# Tuning a nanobody against a bacterial ArsR-type protein

An exposed leucine on a helix was the most distinctive residue of this site on a bacterial HTH arsR-type domain-containing protein. A lysine and several arginines lay nearby.

Target sequence: MLMYARDNGATASDLQEPLVSDSVIEAATITLGMLADATRLRLMAALVEAESDVTALTRAVGAARPAVSQHLGKLRLAGLVQARRDGRRSVYAVTDPHVRRLVLEALRTAEHRVTDRPAHHAPAPRPAPAPSPGPPSTPAPAPTPTSNRTPT

Starting nanobody: EVQLVESGGGLVQPGGSLRLSCAASGFTISFSVTAWYRQAPGKGRELVAGIDNDGDTFYADSVKGRFTISRDNAKNTLYLQMNSLRPEDTAVYYCAAMEADENGDVNDLHWGQGTLVTVSS

The predicted pose of the binder on its target:
Amino acid sequence: MLMYARDNGATASDLQEPLVSDSVIEAATITLGMLADATRLRLMAALVEAESDVTALTRAVGAARPAVSQHLGKLRLAGLVQARRDGRRSVYAVTDPHVRRLVLEALRTAEHRVTDRPAHHAPAPRPAPAPSPGPPSTPAPAPTPTSNRTPT
Amino acid sequence: EVQLVESGGGLVQPGGSLRLSCAASGFTISFSVTAWYRQAPGKGRELVAGIDNDGDTFYADSVKGRFTISRDNAKNTLYLQMNSLRPEDTAVYYCAAMEADENGDVNDLHWGQGTLVTVSS
């Protein structure tokens, strides 16, 4: 039987409100679609580190200037970068901290898949109870080095 | 000097069709990334569809299969064909274009004035 929606939420459990609204899903798929291009992802990786203009971005990604400008236009239309005029040039920046985090996490996830020891995942020294043949009955872990509260 | 002028909005019944036009002047539309946005009352402006200078298109999921963005380079005009219209498509529709110079040094964003689309019985 087709589920029949009612106005009072009488069917709320039957129509289960989605965890994420359709409009949020739509905006997110546009964002992810824009990032699913190697040149655009390289541009975003550069811009999350520092604002930049087309000349520097062309050098950083090694692509033709008209192509870089077109990719920046797509990113700006999708709201992923902001631009301001500075004289004759446009300076692009990633101003949304959520966008910055998204780009960085995508790159970190990919790094895990292509390396054994990603640079941002350097391990602390292990305490040993990891015997090769014997059981790790435990011990000791190295004591936590003095885990001080962080100053500042 | 750059102008974008939308037309073709109006009142239409659910399930109907409209074709929006955006006539561009002061730059060549086929060299630009161009798009349609919409803004419903009390809401933010949201991307509907875009087309780049290579002709590649992108769409919001809510309009895929119903809306088609295109351009006529000879007329320097961007289009949005809207089919199977729904009340939630009611909005002011804006044309947007990313202008760039021959070297790609300037990337100004330009907007049209908007054209109202009302979908209601």

Numbering is sequential along each chain, not by an antibody scheme. All structures and changes in binding here were computed, not measured.

That leucine, target L77, initially touched binder V33, A35, Y37 and M98. Binder D52, D105 and D108 formed salt bridges with target K74, R65 and R85, respectively. Every swap was made in the binder, on the best design so far.

## Step 1: D105P + N107D

With D105P + N107D in CDR3, predicted affinity fell. Proline lost the salt bridge to target R65, and binder N103 lost its backbone hydrogen bond to that arginine. The new aspartate kept a backbone bond to target R76 but gave up contact with Y92. Either swap could have been responsible, and both were dropped.

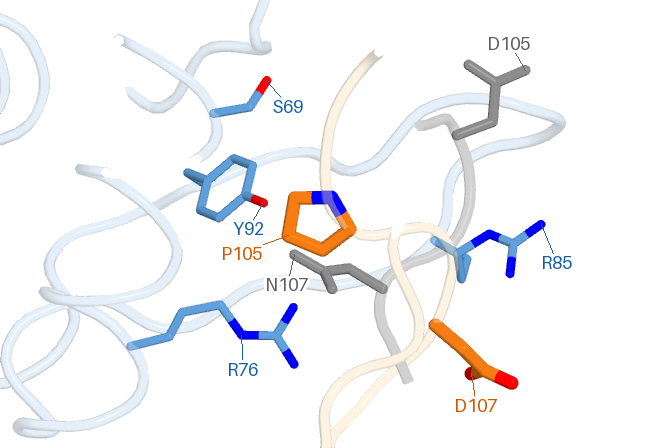
D105P + N107D near target S69, R76, R85 and Y92, with the old binder overlaid on the new pose (old side chains gray, new orange, target blue). Dashes in these pictures mark polar contacts in a single prediction; the description keeps to bonds found in a majority of the models.

## Step 2: N103D

N103D in CDR3 left predicted affinity about the same. Both residues hydrogen-bonded to target R65 through the binder's backbone, and the added charge found no partner. Asparagine stayed.

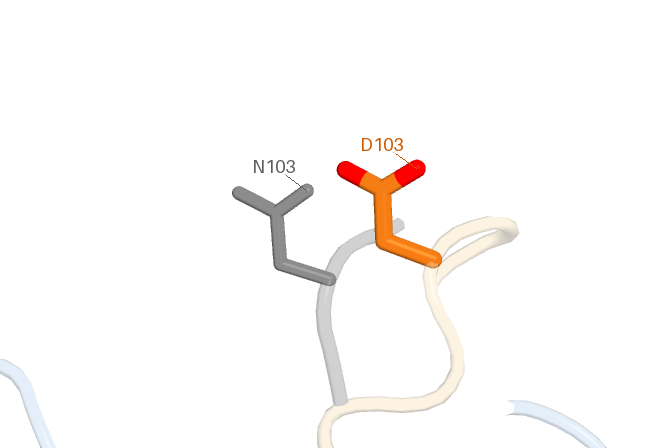
N103D, with the old binder overlaid on the new pose.

## Step 3: N103Y

N103Y performed on a par with the starting design in silico and was not kept. The backbone bond to target R65 survived even with a bulky ring attached, suggesting that this side chain mattered little.

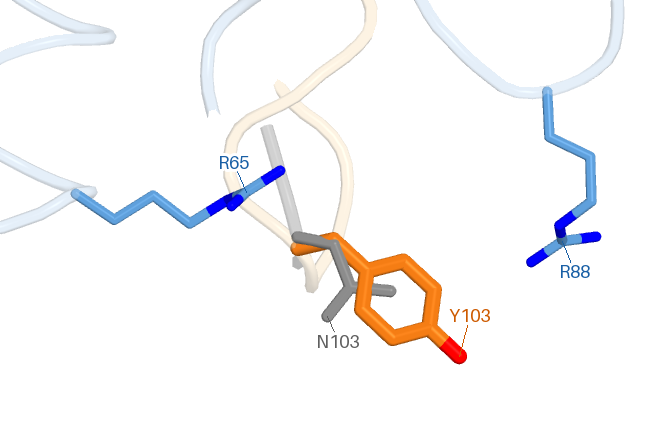
N103Y near target R65 and R88, with the old binder overlaid on the new pose.

## Step 4: V33D

V33D in CDR1 underperformed badly in silico and was discarded. Valine had nestled against target Q70, K74 and L77, whereas the variant could not be placed reliably on the target. Burying a carboxylate beside leucine probably cost more than the nearby lysine could repay.

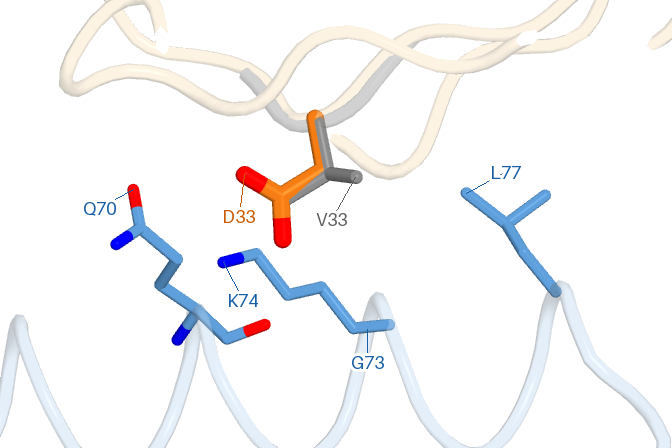
V33D laid onto the earlier pose, beside target Q70, G73, K74 and L77.

## Step 5: A100F

Predicted affinity rose with A100F in CDR3. Alanine had hardly reached target S69, while phenylalanine rested against it. Binder G104 gained a backbone hydrogen bond to the same serine, and binder L47 and D105 met target A78 and R89, respectively. The ring plausibly filled spare room, outweighing binder N107's lost contacts with target R76 and Y92. A100F was carried forward.

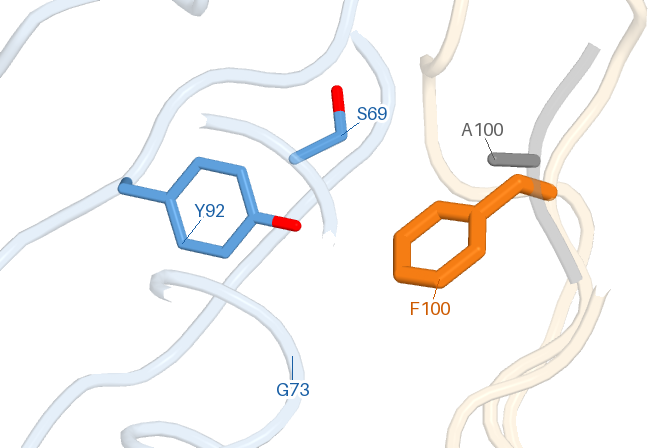
A100F with target S69, G73 and Y92.

## Step 6: N103D

N103D, now alongside F100, again made no appreciable difference to predicted affinity. As before, the backbone held target R65 regardless of the side chain, and the swap was left out.

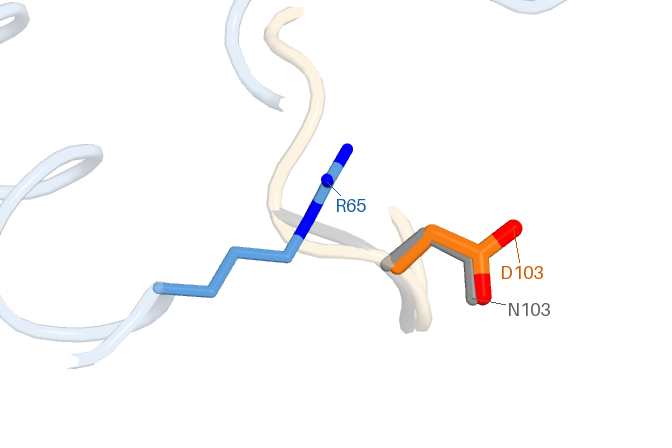
N103D with target R65.

## Step 7: D52G

D52G in CDR2 roughly matched the best design so far in silico. Glycine gave up the salt bridge and close contact with target K74, but binder D56 paired with that lysine instead, which may have covered the loss. D52 was retained.

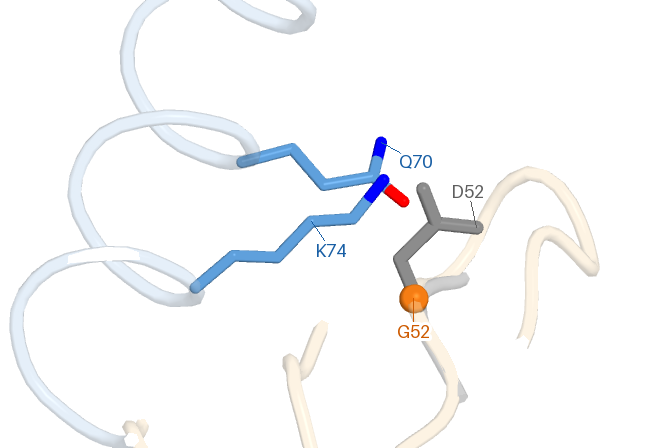
D52G with target Q70 and K74.

## Step 8: D101F

After D101F in CDR3, predicted affinity fell sharply. Aspartate had formed a salt bridge with target R85, while phenylalanine found no lasting partner. The binder shifted, bringing its F100 against target Q70 but losing contacts with target G73, T29 and R89. The charge pair seemed to help position the loop, and D101 stayed.

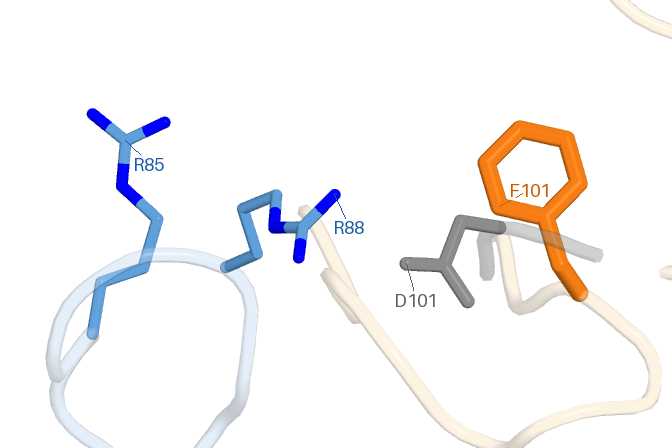
D101F with target R85 and R88.

## Step 9: F58N

F58N in CDR2 underperformed by a wide margin in silico and was dropped. The ring had lain against target M34 and K74, and without it no dependable binding arrangement emerged. A short, polar amide was probably a poor match for methionine and the hydrocarbon stem of lysine.

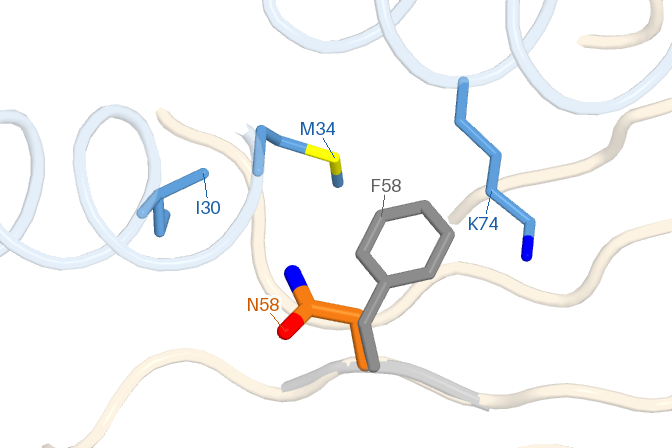
F58N laid onto the earlier pose, beside target I30, M34 and K74.

## Step 10: M98V

M98V in CDR3 outperformed the best design so far in silico and was adopted. Valine kept methionine's contacts with target G73 and L77 but no longer reached R76. Binder A35 met target L77, binder F100 met target Q70, and binder D56 paired with target K74, although binder D105 lost a hydrogen bond to target S90. The compact side chain may have let its neighbors settle closer to the helix.

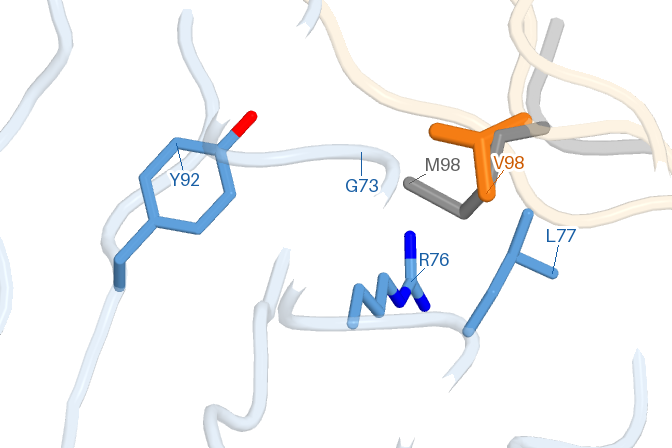
M98V with target G73, R76, L77 and Y92.

## Step 11: V33L

Predicted affinity fell with V33L, so valine stayed. Leucine still touched target G73, K74 and L77 but lost Q70. Binder A35 also parted from target L77, and binder D56 and F58 from target K74. Hydrophobicity alone was apparently not enough, as the longer side chain may have propped the surfaces apart.

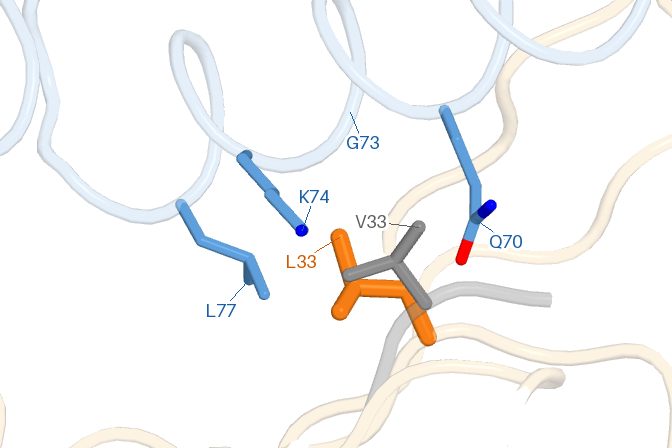
V33L with target Q70, G73, K74 and L77.

## Step 12: D108Y

D108Y in CDR3 brought a steep fall in predicted affinity and was rejected. The salt bridge to target R85 vanished, tyrosine made no consistent contact, and the binder sat differently on the target. Together with step 8, this suggested that the arginine favored acidic partners over aromatic ones.

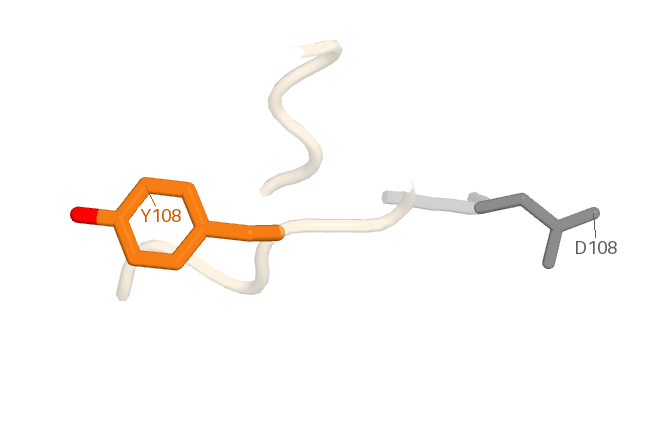
D108Y, with the old binder overlaid on the new pose.

## Step 13: G104D + N107A

The CDR3 pair G104D + N107A outperformed the best design so far in silico, and both swaps were carried forward. Aspartate leaned on target S69 in place of glycine's backbone hydrogen bond. Binder N107 had by now regained its contacts with target R76 and Y92; alanine kept only the backbone bonds to target R76 and S90.

Binder V106 gained contact with target R89, while binder A35, D52 and D56 lost contacts with target L77, Q70 and K74, respectively. These changes did not readily explain the gain, and neither swap could be credited alone.

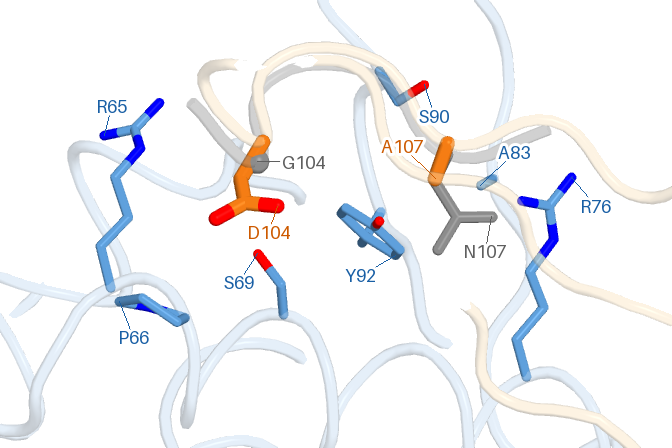
G104D + N107A with target R65, S69, R76, S90 and Y92.

## Step 14: D52E + V106N

D52E + V106N, in CDR2 and CDR3, underperformed in silico and was set aside. Glutamate preserved the salt bridge to target K74. Asparagine stayed against target R85, R88 and R89 and added hydrogen bonds to G87 and S90.

Other contacts formed with target Q70, R88 and V54, but binder L47, N103 and D104 lost their hold on target A78, R65 and S69, respectively. The new hydrogen bonds may not have repaid the cost of shedding water, though the two swaps' effects could not be separated.

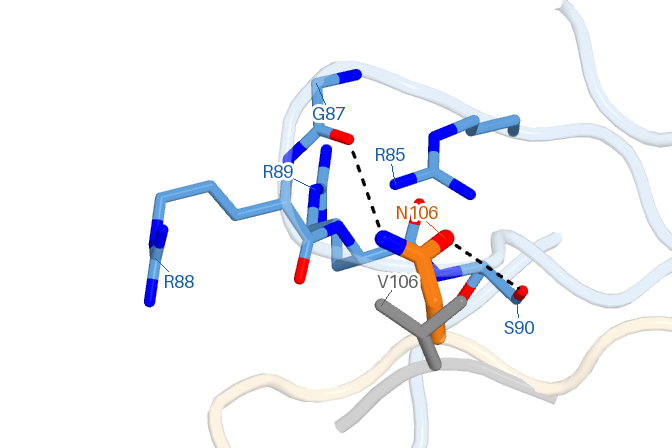
V106N near target R85, G87, R88, R89 and S90, with the old binder overlaid on the new pose.

## Step 15: D104A

Predicted affinity held steady with D104A, which was not kept. Aspartate had rested on target S69, whereas alanine only grazed target V54, R65 and S69. Neither that contact nor the negative charge appeared essential.

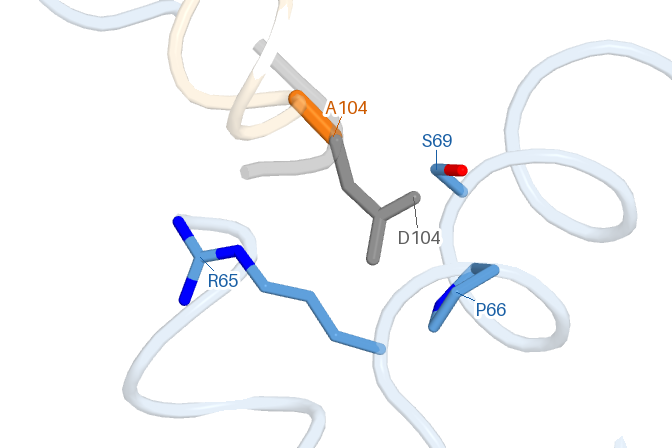
D104A with target R65, P66 and S69.

## Step 16: F58M

F58M came out about level with the best design so far in silico. Methionine traded the ring's contacts with target M34 and K74 for contact with target I30. Set against F58N, this suggested a need for hydrophobic bulk more than for aromaticity. Phenylalanine remained.

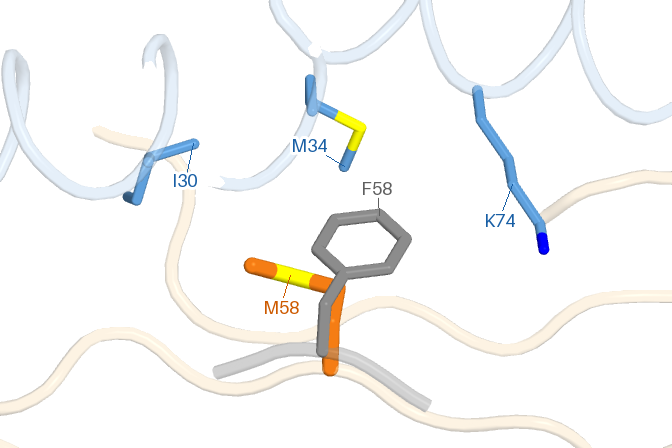
F58M with target I30, M34 and K74.

## Step 17: A107S + L109Y

With A107S + L109Y in CDR3, predicted affinity fell a long way. Serine lost alanine's backbone bonds to target R76 and S90 and merely brushed R85. Tyrosine pressed against target R76, which leucine had only skimmed, and binder A60 met target I30. Losing the backbone bonds probably outweighed those gains, but either swap could have displaced the loop. Both were dropped.

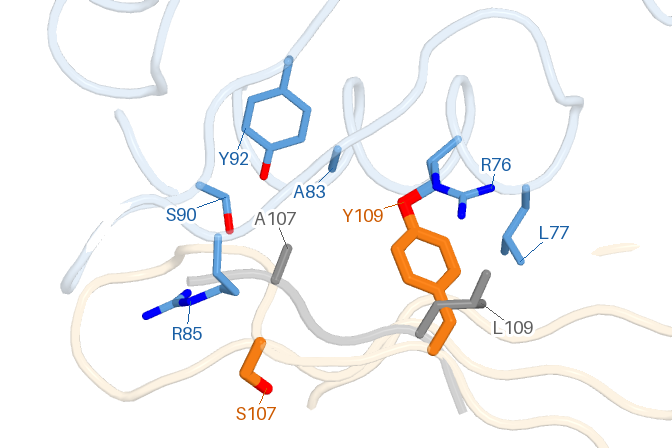
A107S + L109Y with target R76, L77, R85, S90 and Y92.

## Step 18: D104W

D104W left predicted affinity essentially unchanged and was not adopted. Tryptophan extended the contact from target S69 to R65 and P66 and made a backbone hydrogen bond to the serine. Binder F100 gained target Q70, while binder V33 lost target G73. The contacts did not show why the broader footprint brought no benefit.

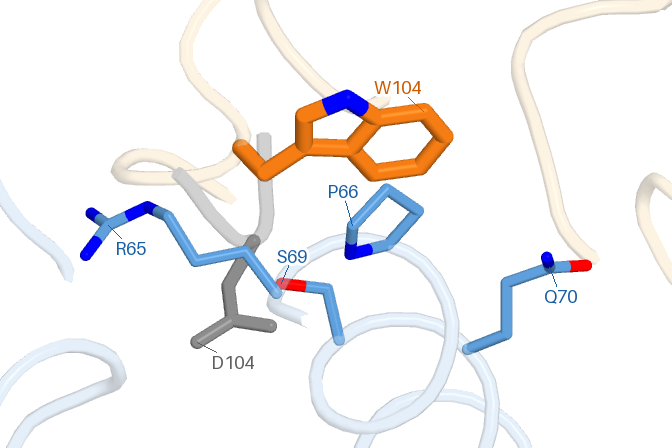
D104W with target R65, P66, S69 and Q70.

## The best design and what the target favored

The overall best design came from step 13 and carried M98V + A100F + G104D + N107A. It far outperformed the start in silico, and its interface was predicted with confidence.

Final sequence: EVQLVESGGGLVQPGGSLRLSCAASGFTISFSVTAWYRQAPGKGRELVAGIDNDGDTFYADSVKGRFTISRDNAKNTLYLQMNSLRPEDTAVYYCAAVEFDENDDVADLHWGQGTLVTVSS

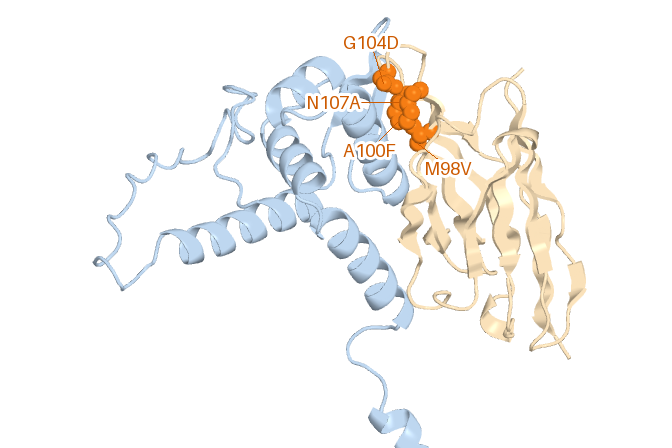
The final complex, with the target pale blue, the binder pale orange and side chains that differ from the start as orange spheres.

The predictions favored compact hydrophobic side chains against target G73 and L77, with valine the best of those tried at binder positions 33 and 98. Around them, they favored phenylalanine over alanine at binder position 100, facing target S69, and phenylalanine or methionine at binder position 58, near target I30 and M34. Framework Y37 and L47 of the binder completed this patch but were never varied.

Toward the target's arginines, the predictions favored keeping binder D101 and D108, although their salt bridges to target R85 were not evident in the final model. Binder D105 opposite target R65, and the backbone bonds from binder position 107 to target R76 and S90, also looked worth preserving, on the weaker evidence of paired swaps. Binder positions 103 and 104 tolerated very different side chains, and position 52 tolerated glycine.

The binder changes to avoid, as predicted, were an acid or extra length at 33, a small polar residue at 58, and aromatics replacing the acids at 101 and 108, along with the pairs D105P + N107D, D52E + V106N and A107S + L109Y.